Side-chain changes in a nanobody designed against a nuclear transport factor 2 family protein

Target, from an unclassified Pseudoxanthomonas: MNFHVPLLSAMLCLPMVCLAEEAADPVTAASPTVSPAELKASIRARSQAVFDAAFETCNLVALRALVADDMEFYHDKGGVVARSGSEFVGAIEKRCTGQKAPDSYRSRRELVESSQEVYPIPGYGAMEVGTHHFYERRGDGPESLAGVAKFSHVWQQVNGEWKLSRVMSYAHGPAP

Starting nanobody (VHH): EVQLVESGGGLVQAGGSLRLSCVASGIDISNDIMAWYRQPPGNERDWVATIKDDSTSYADSVKGRFTVSRDNAKNTLYLQMNSLEPEDTATYYCWDSKNLIWGQGTLVTVSS

Backbone model:
Amino acid sequence: MNFHVPLLSAMLCLPMVCLAEEAADPVTAASPTVSPAELKASIRARSQAVFDAAFETCNLVALRALVADDMEFYHDKGGVVARSGSEFVGAIEKRCTGQKAPDSYRSRRELVESSQEVYPIPGYGAMEVGTHHFYERRGDGPESLAGVAKFSHVWQQVNGEWKLSRVMSYAHGPAP
Amino acid sequence: EVQLVESGGGLVQAGGSLRLSCVASGIDISNDIMAWYRQPPGNERDWVATIKDDSTSYADSVKGRFTVSRDNAKNTLYLQMNSLEPEDTATYYCWDSKNLIWGQGTLVTVSS
């Protein structure tokens, strides 16, 4: 009885073409258009969430939700660290297990914010490059700068959520 | 070129001792957080011990039986394992936390 004859039946010698037009709106839920400054801020916040989960809180559930299923991590000293999101979270879990003792050494990662550059990858997500510092501390003691590296991250946007898809960490050196 | 190489594994009877070595090449491990992990057959890799400078920490299952140490002049990490139990059977891996480098492992088998 409805006034709107189904759009599904109204069209087209090619049923798929008609249905494709009706599905033309999936982008509005998952892929907002943002300015370069907004993109950079979004990626910085998401990157901070990943490294907080991996280093500060060891929240493996949160971490798993922040990385892509097919995530890969390449390291200029450690080689291929992970070939999937599950392998990456497993590697972080192993580090976190070694930090359980109250007086164990812990690491923290800090982005050098002025070094961050973010570029869109059309149809996929974004690329992030920059420099980060690694700090070490024993238990709750004072931190010391232990290392410096450059990085490149590929971020995938999936249903409006940013997921870390590729990590290249390189030019690792000691504290200056 | 950059690598960690473990050695000293083998077959030992319960109650026995072994000393594992991990020699680093292509990197200087003197100031790194270094660790031993082990992977029992059919299981995940588990943390055993960590050392940074003179500070050490151990998994509860090995405290009092295992001792991690290093010789910076030889760029080498050690694991002294005493009072070995069949549950200590595993491949033992050395790990450099700073550089994310694993050794290839050395097999320790503890027979009852």

Residues are numbered sequentially along each chain, not by an antibody scheme. All structures and binding outcomes here are computed predictions, not measurements.

The site spans helix, strand and loop. In the starting design, CDR3 sets L100 against target F73, H75 and V81, with its neighbours meeting target K77, G78 and A146. Binder I33 in CDR1 and K52 and S55 in CDR2 gather around target Y105, E136 and R138. Binder framework residues Y37, R45 and W47, with W95 of CDR3, lie along the target helix from K94 to G98. Each mutant is made from, and compared with, the best design so far, called the incumbent.

Mutant 1. The binder carries N99R, L100F and I101Y; predicted affinity falls far below the incumbent's. In the starting CDR3, N99 and I101 rest against target K77, N99 shares a backbone hydrogen bond with target G78, and L100 covers the patch around target F73. The mutant has no reliable binding pose, and the loss cannot be assigned to any one change.

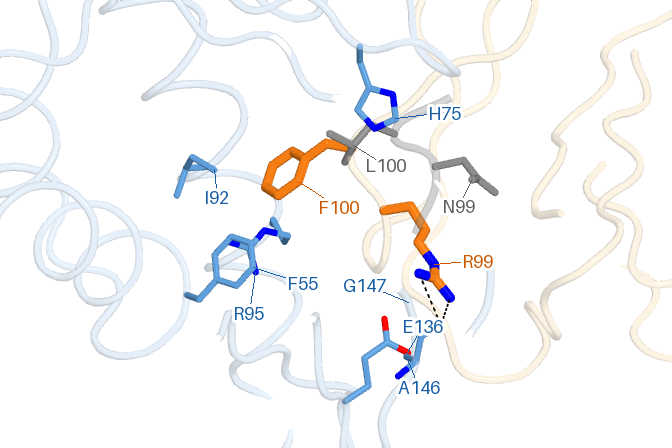
Binder changes L100F and N99R near target F55, H75, R95 and E136, with old side chains gray, new ones orange and target residues blue. Only one of the repeated predictions is pictured each time, with dashes for its possible hydrogen bonds; some don't hold up in repeat predictions, and the text doesn't count them.

Mutant 2. K98F, in CDR3, weakens predicted affinity for the target. The lysine donates a hydrogen bond to the backbone of target A146, whereas phenylalanine lies against target F134, G147 and H172. Binder Y37 and W47 also gain hydrogen bonds to the target helix. These additions apparently do not make up for the lysine's polar contact.

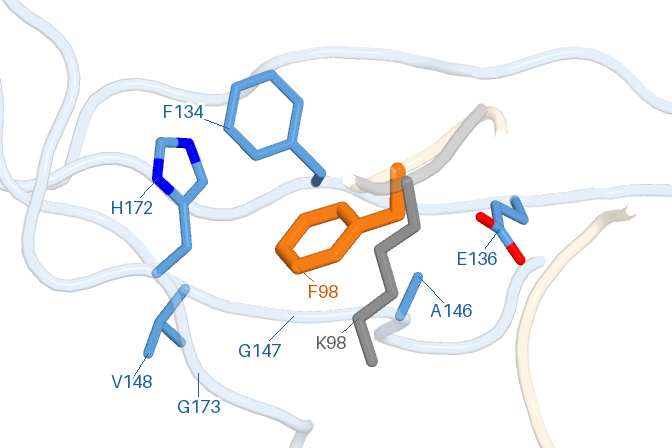
Binder change K98F beside target F134, A146, G147 and H172.

Mutant 3. Computed affinity after W95D stands about level with that of the incumbent, which is retained. The CDR3 tryptophan leans on target R95, while aspartate only grazes target K94. Binder V2 and I27 gain contact with target K77, but N99 loses its bond to target G78 and L100 its contact with target H75. The large ring seems dispensable.

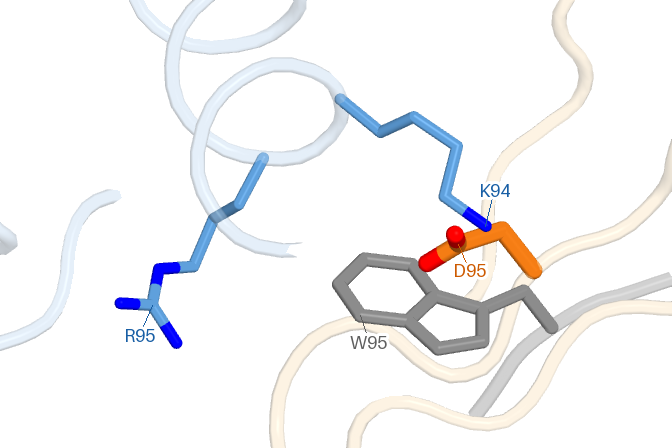
Binder change W95D beside target K94 and R95.

Mutant 4. The binder carries I33L, K98Y and I101R; predicted affinity decreases sharply. The changes replace the side chains that meet target Y105 and E136, the A146 backbone and K77, respectively. No dependable pose emerges, so the contacts cannot show which change is responsible.

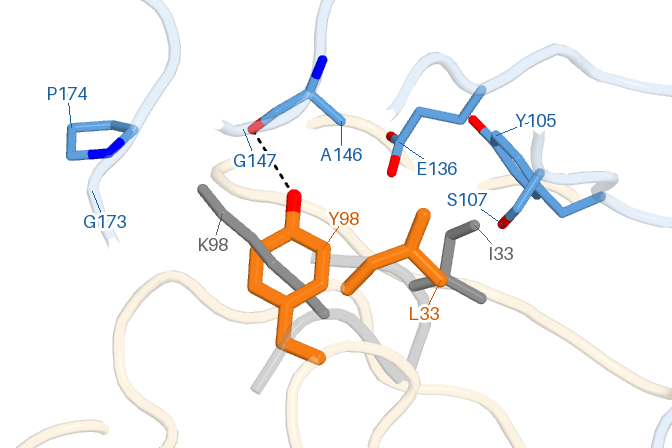
Binder changes K98Y and I33L with target Y105, E136, A146 and G147.

Mutant 5. S57K, in CDR2, lowers modelled affinity. Serine brushes target A101 and S104, and lysine touches target K100 and A101 just as lightly, while binder S55 loses its packing against target R138. A new positive charge near target K100 may be unfavorable, but such faint contacts explain little.

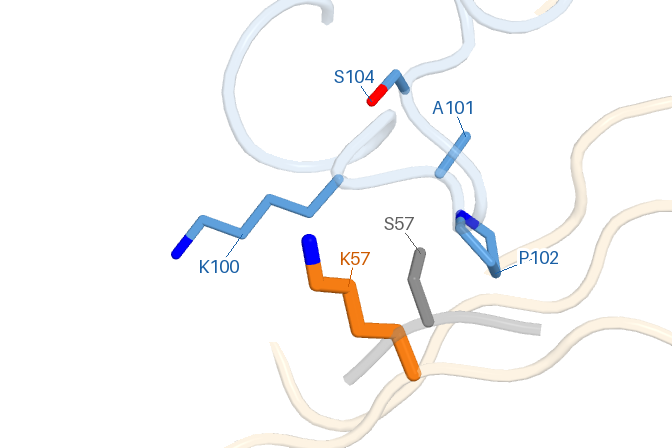
Binder change S57K near target K100, A101 and S104.

Mutant 6. Predicted affinity after I33R stands far below that of the incumbent. This CDR1 isoleucine sits against target Y105 and E136, and with arginine the binder cannot be placed reliably. Although arginine could in principle pair with the glutamate, a long, charged side chain probably fits poorly where a compact nonpolar one lay.

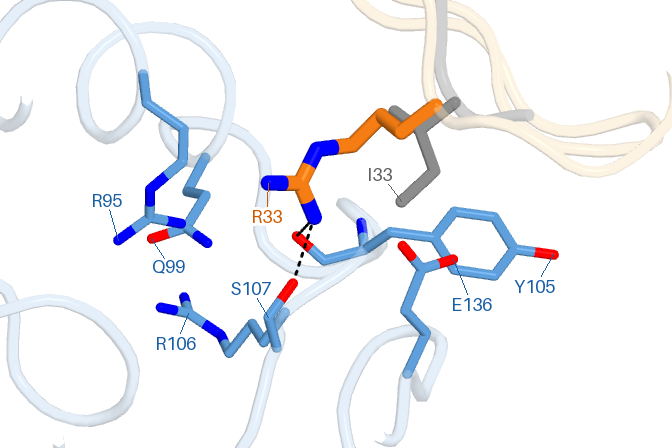
Binder change I33R among target R95, Q99, Y105 and E136.

Mutant 7. The binder carries D28T, S55G and K98R; computed affinity is greatly decreased. D28 in CDR1 has no consistent target contact, S55 touches target Y105 and hydrogen-bonds to target R138, and K98 bonds to the target A146 backbone. Glycine removes a hydroxyl, and arginine keeps the charge in a different shape, but without a trustworthy pose the cause remains open.

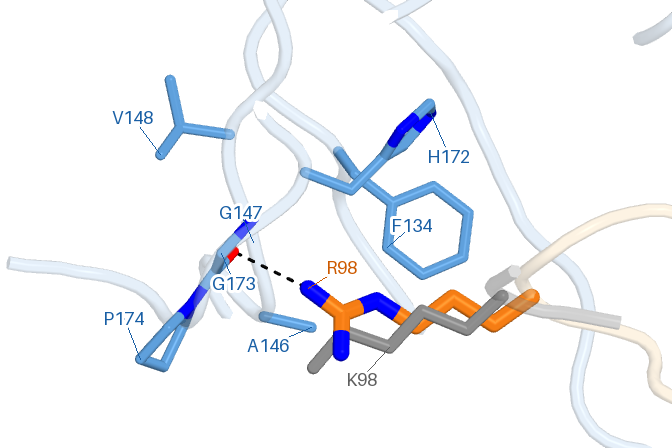
Binder change K98R near target F134, A146, G147 and H172.

Mutant 8. K52S, in CDR2, severely weakens predicted affinity. The lysine lies along target Y105 and forms a salt bridge with target E136. Serine is probably too short to do either, and the mutant has no well-defined pose. This change alone does not separate the value of the packing from that of the charge.

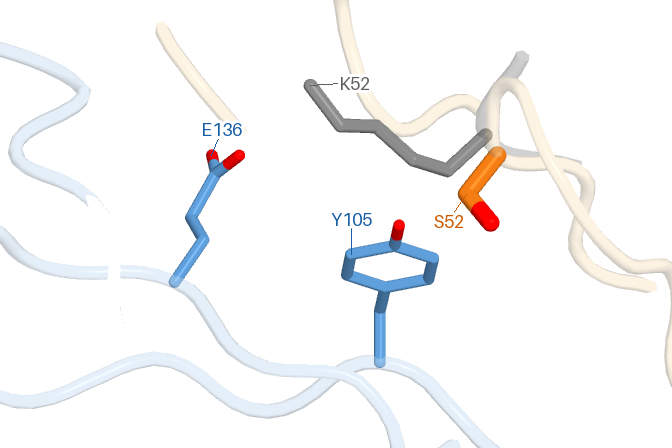
Binder change K52S, laid onto the earlier design's pose, with target Y105 and E136.

Mutant 9. Predicted affinity after L100F stands above that of the incumbent, and the change is carried forward. Phenylalanine keeps leucine's contacts with target F73, H75 and V81 and also reaches target A91, I92 and R95, suggesting that the ring fills this largely nonpolar patch more fully. Elsewhere, binder T50 gains contact with target G98, and binder S57 with target A101. Binder I33 and R45 lose target E136 and K94, respectively, and the S55 hydrogen bond moves from target R138 to D103. The loss in mutant 1 therefore probably involves N99R, I101Y or the combination.

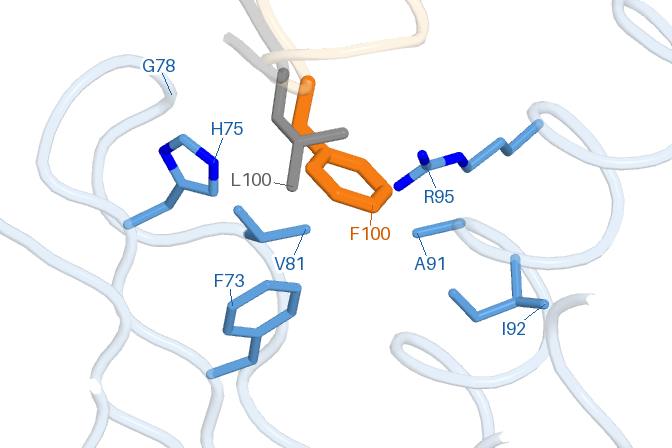
Binder change L100F with target F73, H75, V81, A91, I92 and R95.

Mutant 10. The binder receives S55Y, W95Q and S97R; predicted affinity increases, and all three join L100F in the incumbent. In CDR2, Y55 trades serine's hydrogen bond for packing across target D103, Y105 and R138. In CDR3, Q95 gives up tryptophan's now marginal contacts. Where S97 only skimmed the target, R97 hydrogen-bonds to target Q99 and the Y105 backbone, and lies against target R95 despite their like charges. Binder I33 and R45 recover their lost contacts, while T50 leaves target G98 and K52 loses its salt bridge. Both Y55 and R97 plausibly help, but this mutant isolates neither.

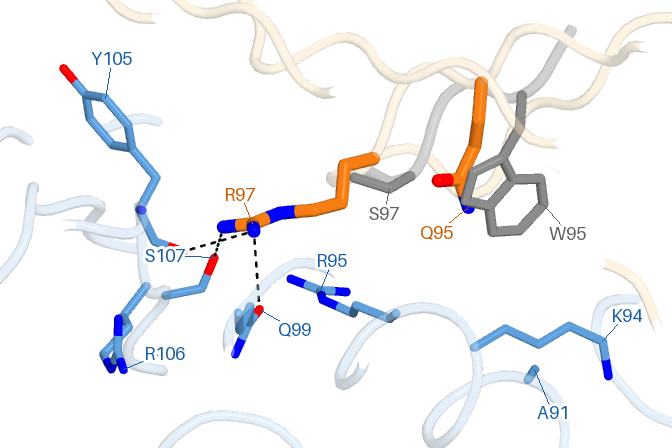
Binder changes S97R and W95Q with target K94, R95, Q99 and Y105.

Mutant 11. K98I reduces modelled affinity for the target. Isoleucine still touches target A146, but its side chain cannot hydrogen-bond to the backbone there. The salt bridge from binder K52 to target E136 returns without offsetting the loss. As with K98F, nonpolar contact appears a poor substitute for lysine's amino group.

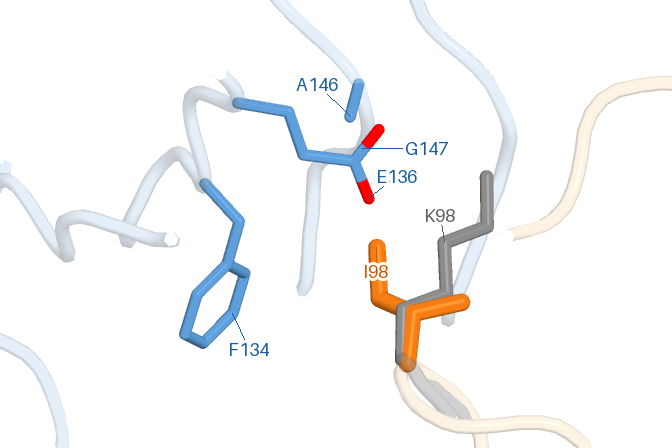
Binder change K98I beside target F134, E136 and A146.

Mutant 12. Computed affinity after R97K, F100Y and I101T stands far below that of the incumbent. These CDR3 changes remove the arginine that bonds to target Q99 and Y105, add a hydroxyl at the patch around target F73, and shorten the side chain on target K77. Any of them could be costly, and the pose is too uncertain to distinguish among them.

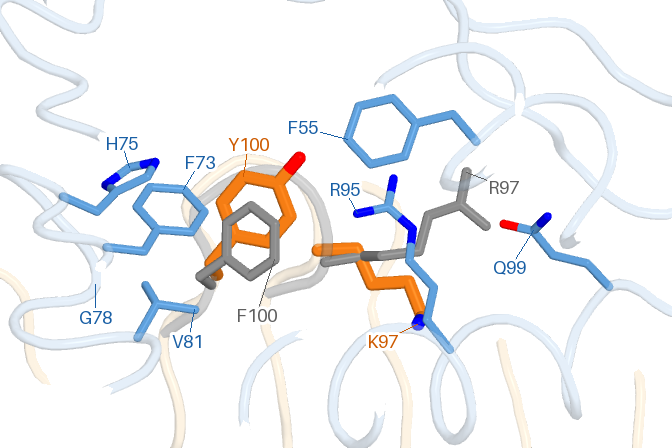
Binder changes F100Y and R97K, laid onto the earlier design's pose, with target F73, H75, V81, R95 and Q99.

Mutant 13. The binder carries Y55L, N99G and F100G; predicted affinity drops steeply, and no reliable pose remains. The aromatic rings that covered target Y105 and F73 are both gone. Adjacent glycines may also loosen the CDR3 backbone where it bonds to target G78, although these effects cannot be separated.

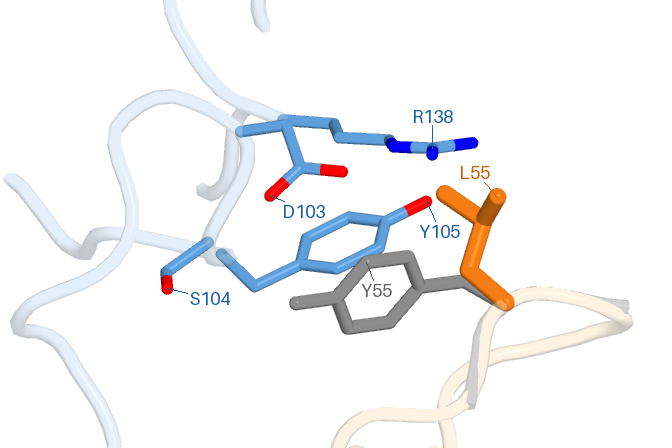
Binder change Y55L, laid onto the earlier design's pose, with target D103, Y105 and R138.

Mutant 14. R97K alone weakens predicted affinity. Lysine stays against target R95 and bonds to its backbone, and binder F100 picks up target I92, but the hydrogen bonds to target Q99 and Y105 disappear. Since the charge is conserved, arginine's advantage probably lies in the reach and multiple donors of its guanidinium group.

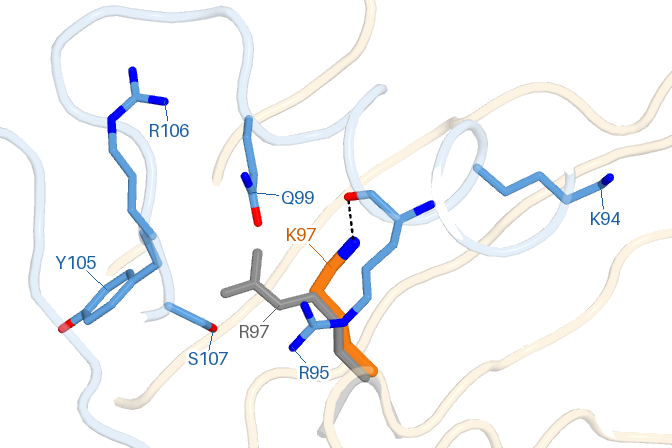
Binder change R97K with target R95, Q99 and Y105.

Mutant 15. Modelled affinity after Y55W stands roughly level with that of the incumbent, so tyrosine stays. Tryptophan covers the same target D103, Y105 and R138, adding contact with target S104 and a hydrogen bond to D103. Either ring seems sufficient for this surface, and the extra contacts bring no evident benefit.

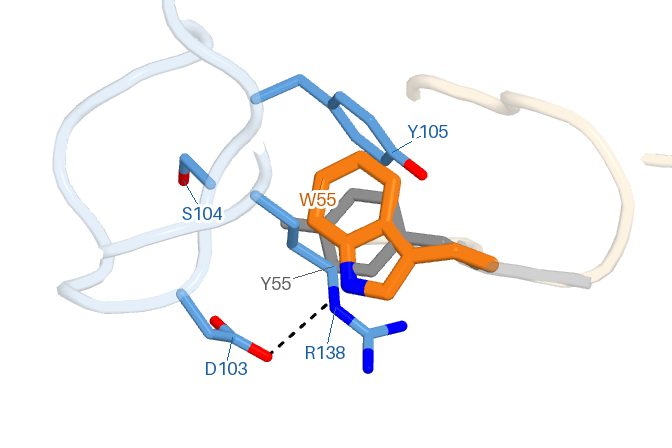
Binder change Y55W against target D103, S104, Y105 and R138.

Mutant 16. The binder carries I33V; predicted affinity about matches the incumbent's, and isoleucine is kept. Valine, one carbon smaller, holds on to target Y105 but no longer reaches target E136. Taken with I33R, this suggests that compact nonpolar contact with the tyrosine is what matters here.

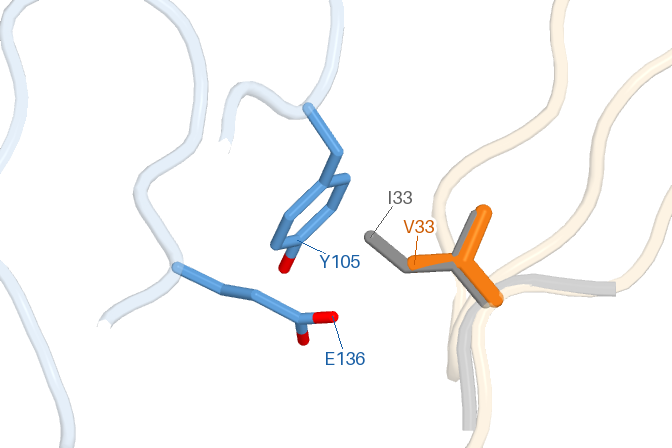
Binder change I33V beside target Y105 and E136.

The best design overall is mutant 10, which carries S55Y, W95Q, S97R and L100F. Its interface is modelled with confidence, and its predicted affinity is far above that of the starting design.

Final nanobody: EVQLVESGGGLVQAGGSLRLSCVASGIDISNDIMAWYRQPPGNERDWVATIKDDYTSYADSVKGRFTVSRDNAKNTLYLQMNSLEPEDTATYYCQDRKNFIWGQGTLVTVSS

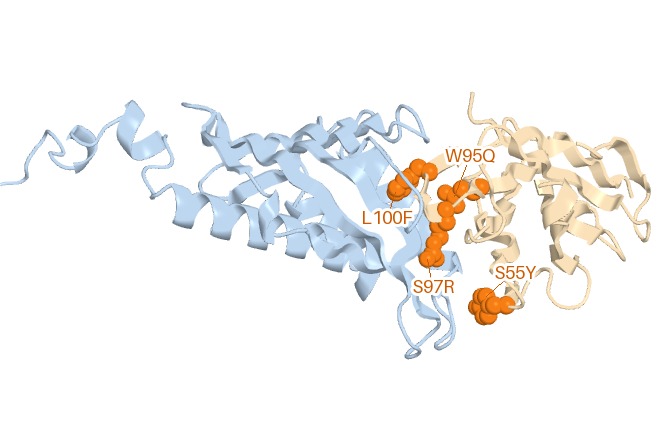
The final complex, with the target pale blue, the binder pale orange and the side chains changed by S55Y, W95Q, S97R and L100F as orange spheres.

The predictions favor a binder whose CDR3 combines nonpolar packing with specific hydrogen bonds. Phenylalanine is preferred to leucine at 100, against target F73, H75 and V81. Arginine is preferred to lysine at 97, where it bonds to target Q99 and Y105, and lysine suits 98, where it bonds to the target A146 backbone. Binder N99 and I101 hold the target loop at K77 and G78, and framework Y37, R45 and W47 line the target helix, although none of these is tested alone. Around target Y105, the favored binder residues are isoleucine or valine at 33, lysine at 52, and tyrosine or tryptophan at 55. Binder position 95 does not appear to need its ring.

The predictions argue against arginine at binder position 33, serine at 52, lysine at 57 and nonpolar side chains at 98. Every combination that alters binder 99 or 101 also fares very poorly, so those positions warrant caution even though their individual roles are unresolved.